Designing a helical minibinder against a gammaproteobacterial porin

The site on this porin family protein from Gammaproteobacteria poses a mixed chemical problem. Its strands and a neighbouring helix present aliphatic and aromatic side chains among polar and acidic ones, so a binder has to cover greasy surface without burying unpaired polar groups.

Target sequence: MNKKIIGLSLASLISATAFAGDYVGVSYKMIEVDAGGPAIEPSAIEAKYGHMFNDNIGLETRLGFGVGDDEGVSIDSSLGVYGVYRLKLDQMFTPYGILGYSSTEFGFDGGGFEAFNDLSYGFGVDIAIERQHAINVEFVELFDKDGIEASSFSAGWTYSF

Starting binder: DEEFFDEEAIEAERERIEKMFDAFEEAVEKLVDAYLDDDDGKKSKRKKRTKKRIKKGIKIMKKIFLAAVEL

Co-folded model of the target and the binder:
Amino acid sequence: MNKKIIGLSLASLISATAFAGDYVGVSYKMIEVDAGGPAIEPSAIEAKYGHMFNDNIGLETRLGFGVGDDEGVSIDSSLGVYGVYRLKLDQMFTPYGILGYSSTEFGFDGGGFEAFNDLSYGFGVDIAIERQHAINVEFVELFDKDGIEASSFSAGWTYSF
Amino acid sequence: DEEFFDEEAIEAERERIEKMFDAFEEAVEKLVDAYLDDDDGKKSKRKKRTKKRIKKGIKIMKKIFLAAVEL
């Protein structure tokens, strides 16, 4: 899959309605699931749409789906709504934190599925490439529930309108 | 007259948000199609389930943003 084509499609579909302070992005996420045995690491692609109300505070929504299974476990879908705090340090680096609520549904080779809904938090840094383009790296604690814990590490691209 | 214009501006922003989330949903569903595109019936069921959850998520996310417009 050509990531450039994905980004162009996302930006063009949203740009007709976008406002200053809006942004979109796409990330590759490695989701580590720990259920007491060896950790498994299914992977996902996740799209986001967000809006910064001012320089620091925003609201962001995320939708994702799995692209890499591990030990017969896949991500069916991921959903999230987050408050975002960004603190621009300079023209290149903007560390940020997120706090919100997420739902991660897993699928299994033998059939069946299970969703985990929890308070989620994370942090990352935006690294500006151009005025409207940044890459980001991010860590998120997705859920810790019912003896199962999941976190993610991701790298992505963000376009700001 | 001013209150009348304010109501039109709020309704226009609601319509913009509706259209924005429709576009966001369409974009994500195209990504799902591109990455889960195969001729295996098993992956076809996974694709349908994924799209169903995405639609549900969009509905919730839209409500949150529409509520923010009214504040």

The 71-residue binder lays two helices against this site. Each mutant is made from the working design, the best binder so far, and compared with it. All structures and binding effects come from computation, and experiments could tell a different story.

1. Arg16Ile/Arg49Tyr is predicted to be severely damaging. In the binder's first helix, Arg16 forms a salt bridge with target Asp22 and a hydrogen bond to the backbone of target Thr17. In the second, Arg49 pairs with target Asp76. Neither replacement carries a charge, and the mutant cannot be placed reliably on the target. Lost ion pairing is a plausible cause, though either mutation could dominate.

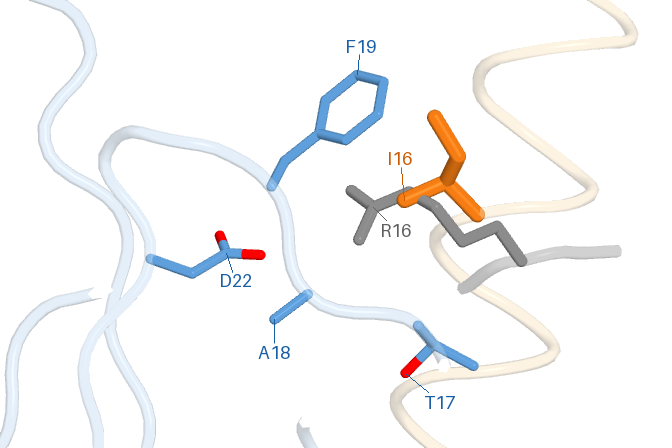
Arg16Ile, overlaid on the earlier pose near target Thr17, Phe19 and Asp22, with the old side chain gray, the new one orange and target residues blue. These views use one predicted model apiece and draw its polar contacts as dashes; the description keeps to bonds found in a majority of the models.

2. Ile54Val is predicted to be harmful. Ile54, in the second helix, only grazes target Leu63, yet removing a methyl group leaves the binding mode uncertain. So marginal a contact hardly explains the result.

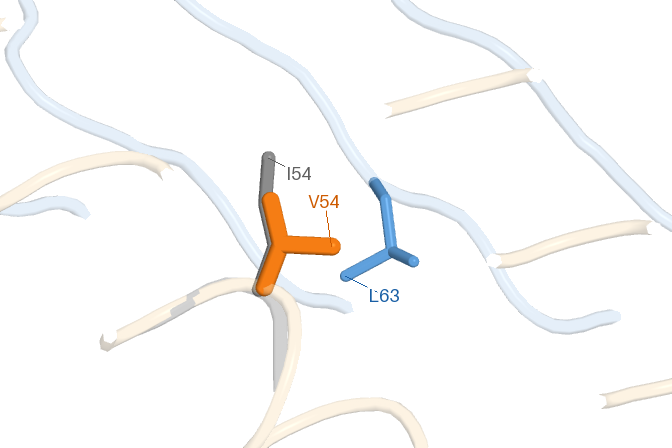
Ile54Val beside target Leu63.

3. Arg16Glu/Ile64Phe is predicted to be very harmful. Glutamate puts a negative charge where arginine paired with target Asp22, while phenylalanine brings a bulky ring to the spot where Ile64 rests on target Val81. No dependable complex emerges, and repulsion, crowding or both could be responsible.

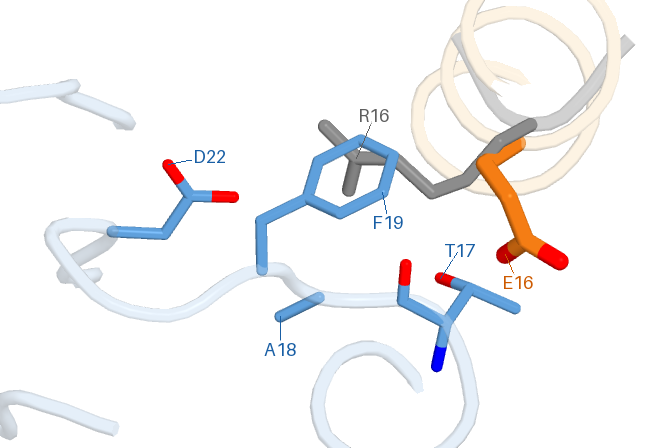
Arg16Glu with target Thr17, Phe19 and Asp22.

4. Glu13Leu/Arg53Pro is predicted to be highly damaging. Binder Glu13 has no persistent partner, but Arg53 hydrogen-bonds to target Ser77 and Ser103 and forms a salt bridge with target Glu105. Proline can do none of this and tends to break helices. That makes it the likelier reason the binder loses a defined position, although it is not tested alone.

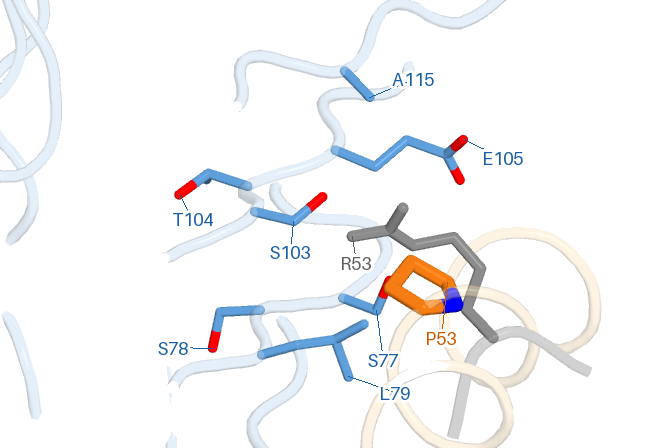
Arg53Pro, overlaid on the earlier pose near target Ser77, Ser103 and Glu105.

5. Thr50Gln is predicted to be harmful. From the second helix, Thr50 hydrogen-bonds to the backbone of target Asp76. Glutamine is also polar, but longer and more flexible, and with it the docking becomes doubtful. The position probably suits a compact side chain.

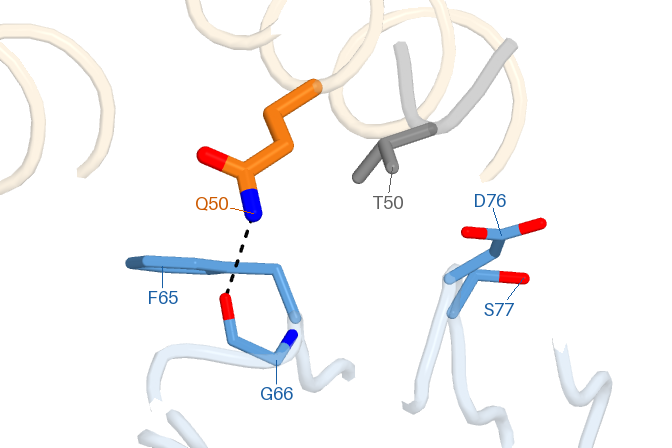
Thr50Gln near target Phe65, Asp76 and Ser77.

6. Arg53Lys is predicted to be helpful, and the mutant becomes the working design. Lysine keeps the salt bridge to target Glu105 and still lies against target Ser77, but gives up arginine's hydrogen bonds to the serines. The interface also shifts: binder Leu36 and Thr50 now meet target Phe65, and binder Ile54 settles on target Leu63 as binder Phe24 and Val28 leave it. Binder Arg46 loses its hydrogen bond to the backbone of target Gly66. The charge seems to matter more than the serine hydrogen bonds, and the slimmer lysine may let the helix seat better.

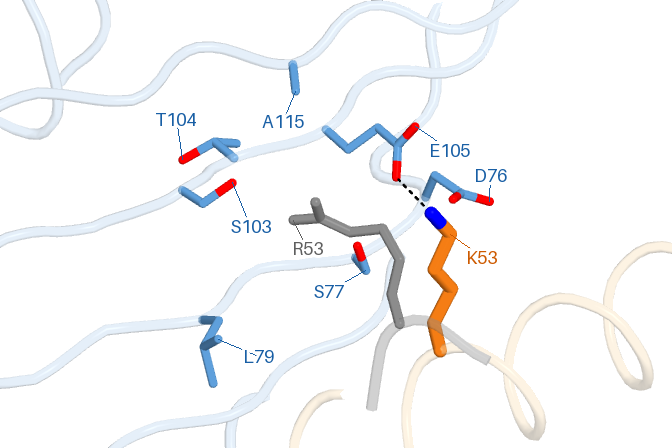
Arg53Lys near target Ser77, Ser103 and Glu105.

7. Arg16Tyr/Phe21Thr is predicted to be severely harmful, leaving no trustworthy model of the complex. Tyrosine cannot replace the salt bridge to target Asp22, and threonine removes the first-helix ring that leans on target Tyr49. Every Arg16 replacement so far has fared badly, but always alongside another mutation, so its own contribution stays unresolved.

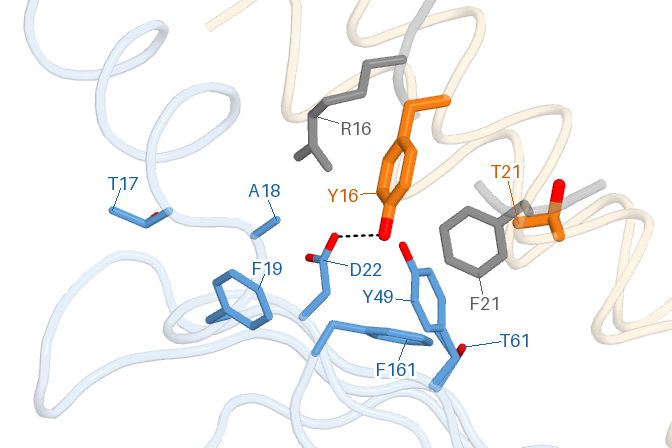
Arg16Tyr/Phe21Thr with target Phe19, Asp22 and Tyr49.

8. Ala27Ser/Thr50Val is predicted to be strongly damaging. Serine adds a hydroxyl where Ala27, in the first helix, touches the hydrophobic target Leu10. Valine takes one away from Thr50, which lies against target Phe65. Both keep roughly the same size, so the poorly defined docking may reflect altered polarity at either site.

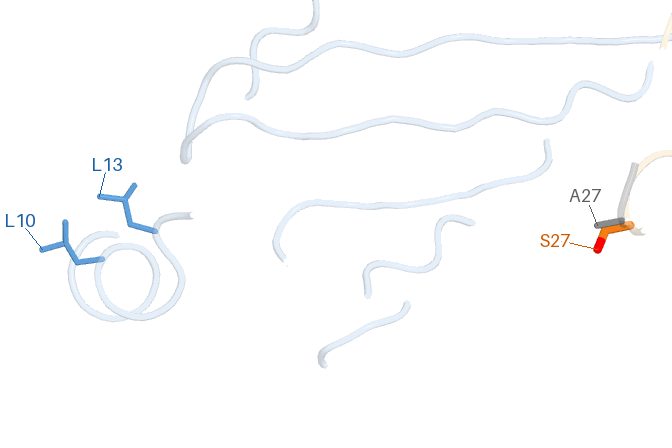
Ala27Ser beside target Leu10 and Leu13.

9. Met20Phe/Val28Pro is predicted to be very damaging. The flexible Met20 fits against target Ile14 and Tyr49, where a rigid ring may be awkward. Val28 merely brushes target Ala47, but proline there could kink the first helix. The mutant finds no settled orientation, and the two effects cannot be separated.

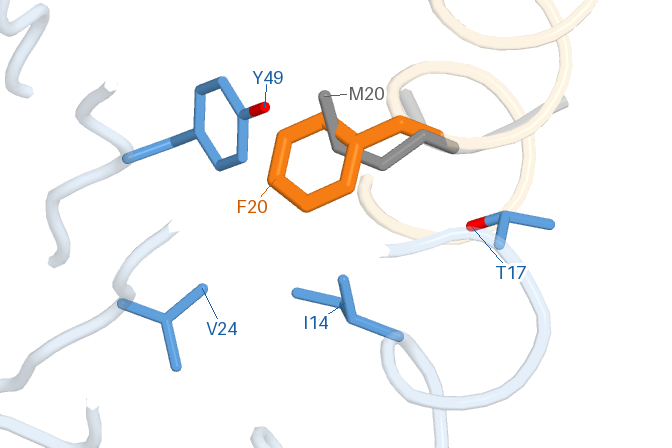
Met20Phe, overlaid on the earlier pose near target Ile14 and Tyr49.

10. Phe24Trp/Ile54Ala is predicted to be highly harmful. Phe24, midway along the first helix, nestles among target Leu10, Ile14, Ala47, Lys48 and Tyr49, while Ile54 covers target Leu63. Tryptophan may overfill the first site and alanine underfill the second, and the complex becomes uncertain. Trimming Ile54 was already costly with valine, so the larger ring need not be the cause.

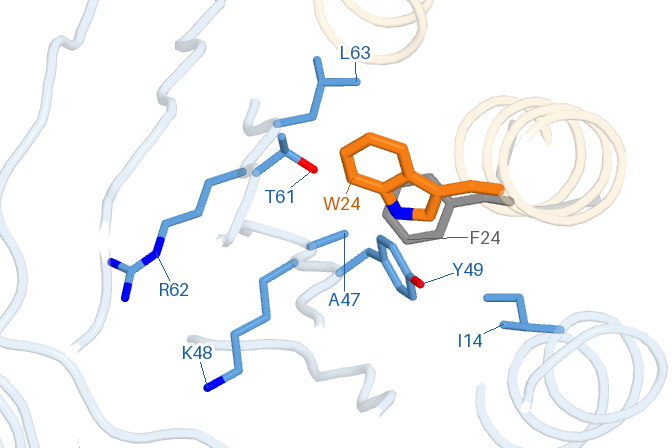
Phe24Trp among target Ile14, Ala47, Lys48 and Tyr49.

11. Glu13Arg is predicted to be strongly harmful. In the first helix, Glu13 only skims target Phe19, and the arginine finds no lasting partner. Elsewhere, binder Met20 loses target Ile14, binder Phe24 loses target Leu10, and binder Lys53 replaces Arg49 in nonpolar contact with target Asp76. The charge reversal seems to loosen the first helix's fit without adding an interaction, though the contacts do not show why.

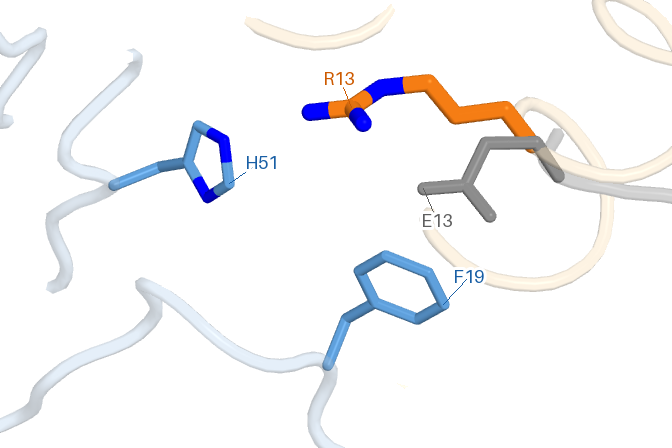
Glu13Arg near target Phe19 and His51.

12. Phe24Tyr is predicted to be severely damaging. A single hydroxyl is added to the ring that sits among target Leu10, Ile14, Ala47, Lys48 and Tyr49, and the binder can no longer be placed with any certainty. The site probably has little room or no partner for a polar group, which would also fit the tryptophan result.

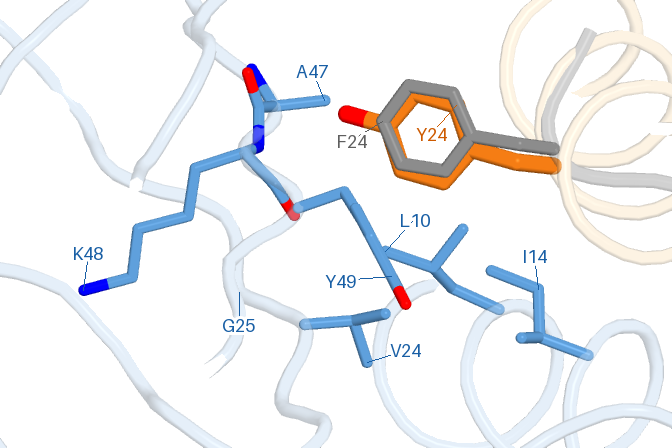
Phe24Tyr, overlaid on the earlier pose among target Leu10, Ile14, Ala47 and Tyr49.

13. Leu36Tyr/Thr50Val is predicted to be very harmful. Leu36, in the loop between the helices, shares target Phe65 with binder Thr50, so both mutations alter the same patch, and no clear binding mode survives. Thr50Val has now appeared in two poor mutants, which casts suspicion on it without clearing the tyrosine.

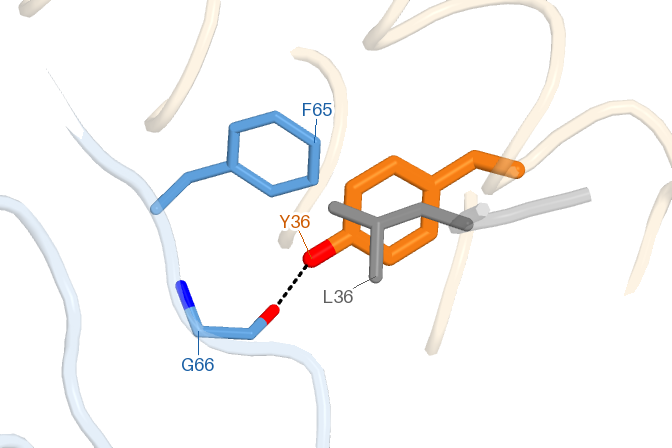
Leu36Tyr beside target Phe65 and Gly66.

14. Ile10Lys/Phe65His is predicted to be highly advantageous, and this mutant takes over as the working design. Binder position 10 has no stable target contact before or after. In the second helix, His65 keeps the old ring's contacts with target Tyr49, Leu59 and Thr61 and adds a hydrogen bond to Thr61. Binder Phe24 loses target Leu10 and binder Met61 loses target Leu79, evidently at a bearable cost. A ring that both fills the site and satisfies a hydroxyl is an attractive explanation, but the lysine may contribute indirectly.

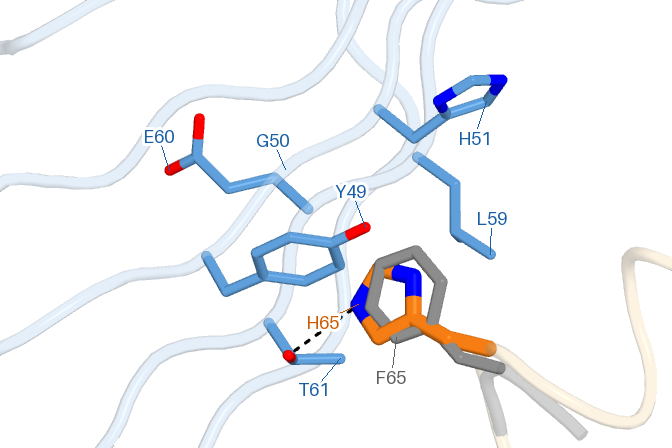
Phe65His with target Tyr49, Leu59 and Thr61.

15. Leu36Lys is predicted to be tolerated, with essentially no change, so it is not carried forward. Lysine keeps the loop's contact with target Phe65, presumably through its methylene chain, and adds a hydrogen bond to the backbone of target Gly66. Water may compete for that bond, which would explain why it brings no evident gain.

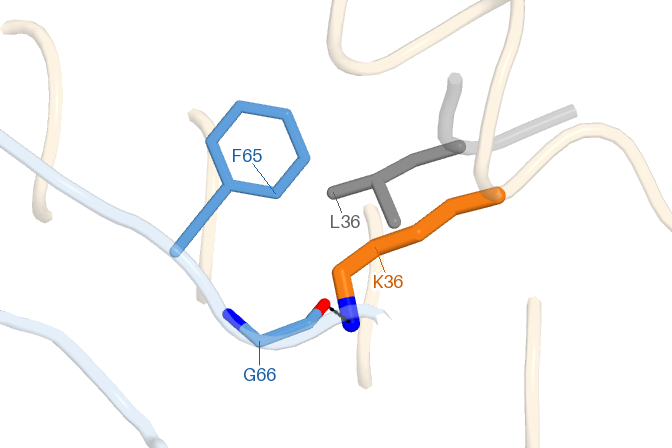
Leu36Lys beside target Phe65 and Gly66.

16. Glu13Arg/Asp40Gly is predicted to be advantageous and is carried forward. Where Glu13 scarcely reached target His51, Arg13 now lies against target Ala18 and His51, hydrogen-bonds to the Ala18 backbone and to His51, and forms a salt bridge with target Asp22. Binder His65 also gains contact with target Gly50. Loop position 40 has no consistent partner as either residue. The same arginine was strongly harmful in mutant 11, so context matters: the flexible glycine, the intervening Ile10Lys/Phe65His, or both may allow it to engage.

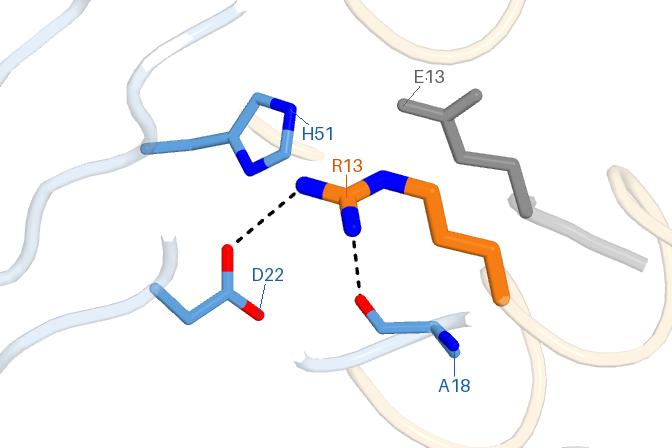
Glu13Arg with target Ala18, Asp22 and His51.

This mutant is the best design overall. It carries Ile10Lys/Glu13Arg/Asp40Gly/Arg53Lys/Phe65His and is predicted to be a large improvement on the start, with a well-defined interface.

Final binder: DEEFFDEEAKEARRERIEKMFDAFEEAVEKLVDAYLDDDGGKKSKRKKRTKKKIKKGIKIMKKIHLAAVEL

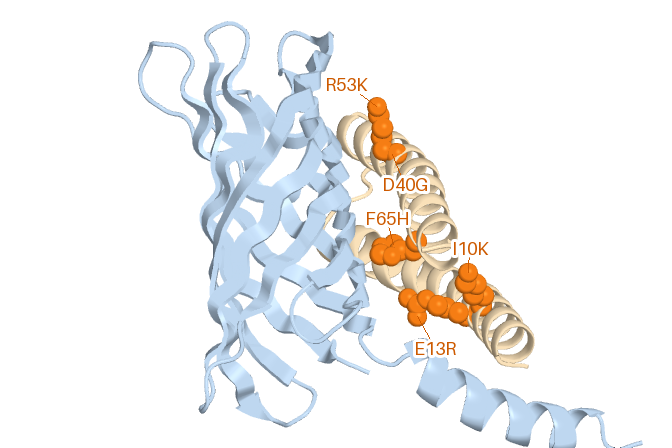
The final complex, with the target pale blue, the binder pale orange and the side chains that differ from the start as orange spheres.

For this target, the predictions favor a closely fitted hydrophobic centre with positive charges around it. Binder Phe24 covers target Val24, Ala47 and Lys48, and is best left as phenylalanine. Binder Met20 and Phe21 meet target Tyr49, while binder Ile54, Ile58 and Met61 cover target Leu63, with position 54 preferring the full isoleucine. Binder Leu31, Val32, Leu36 and Thr50 surround target Phe65. There, position 50 does best as threonine among the residues tried, whereas position 36 also accepts lysine. At binder position 65, the favored design has a ring that can hydrogen-bond to target Thr61.

The target's acidic residues take basic partners from the binder: Arg46 for Asp69, Arg49 for Asp76 and Glu105, and lysine in preference to arginine at position 53 for Glu105. Target Asp22 pairs first with binder Arg16 and finally with Arg13, leaving Arg16 against target Phe19.

The predictions argue against enlarging the ring at binder position 24, shortening the side chain at 54 or lengthening the one at 50. Less directly, since the evidence comes from double mutants, they also discourage prolines within the helices and the removal of interface charges. An added charge appears useful only when the rest of the binder brings it within reach of a partner.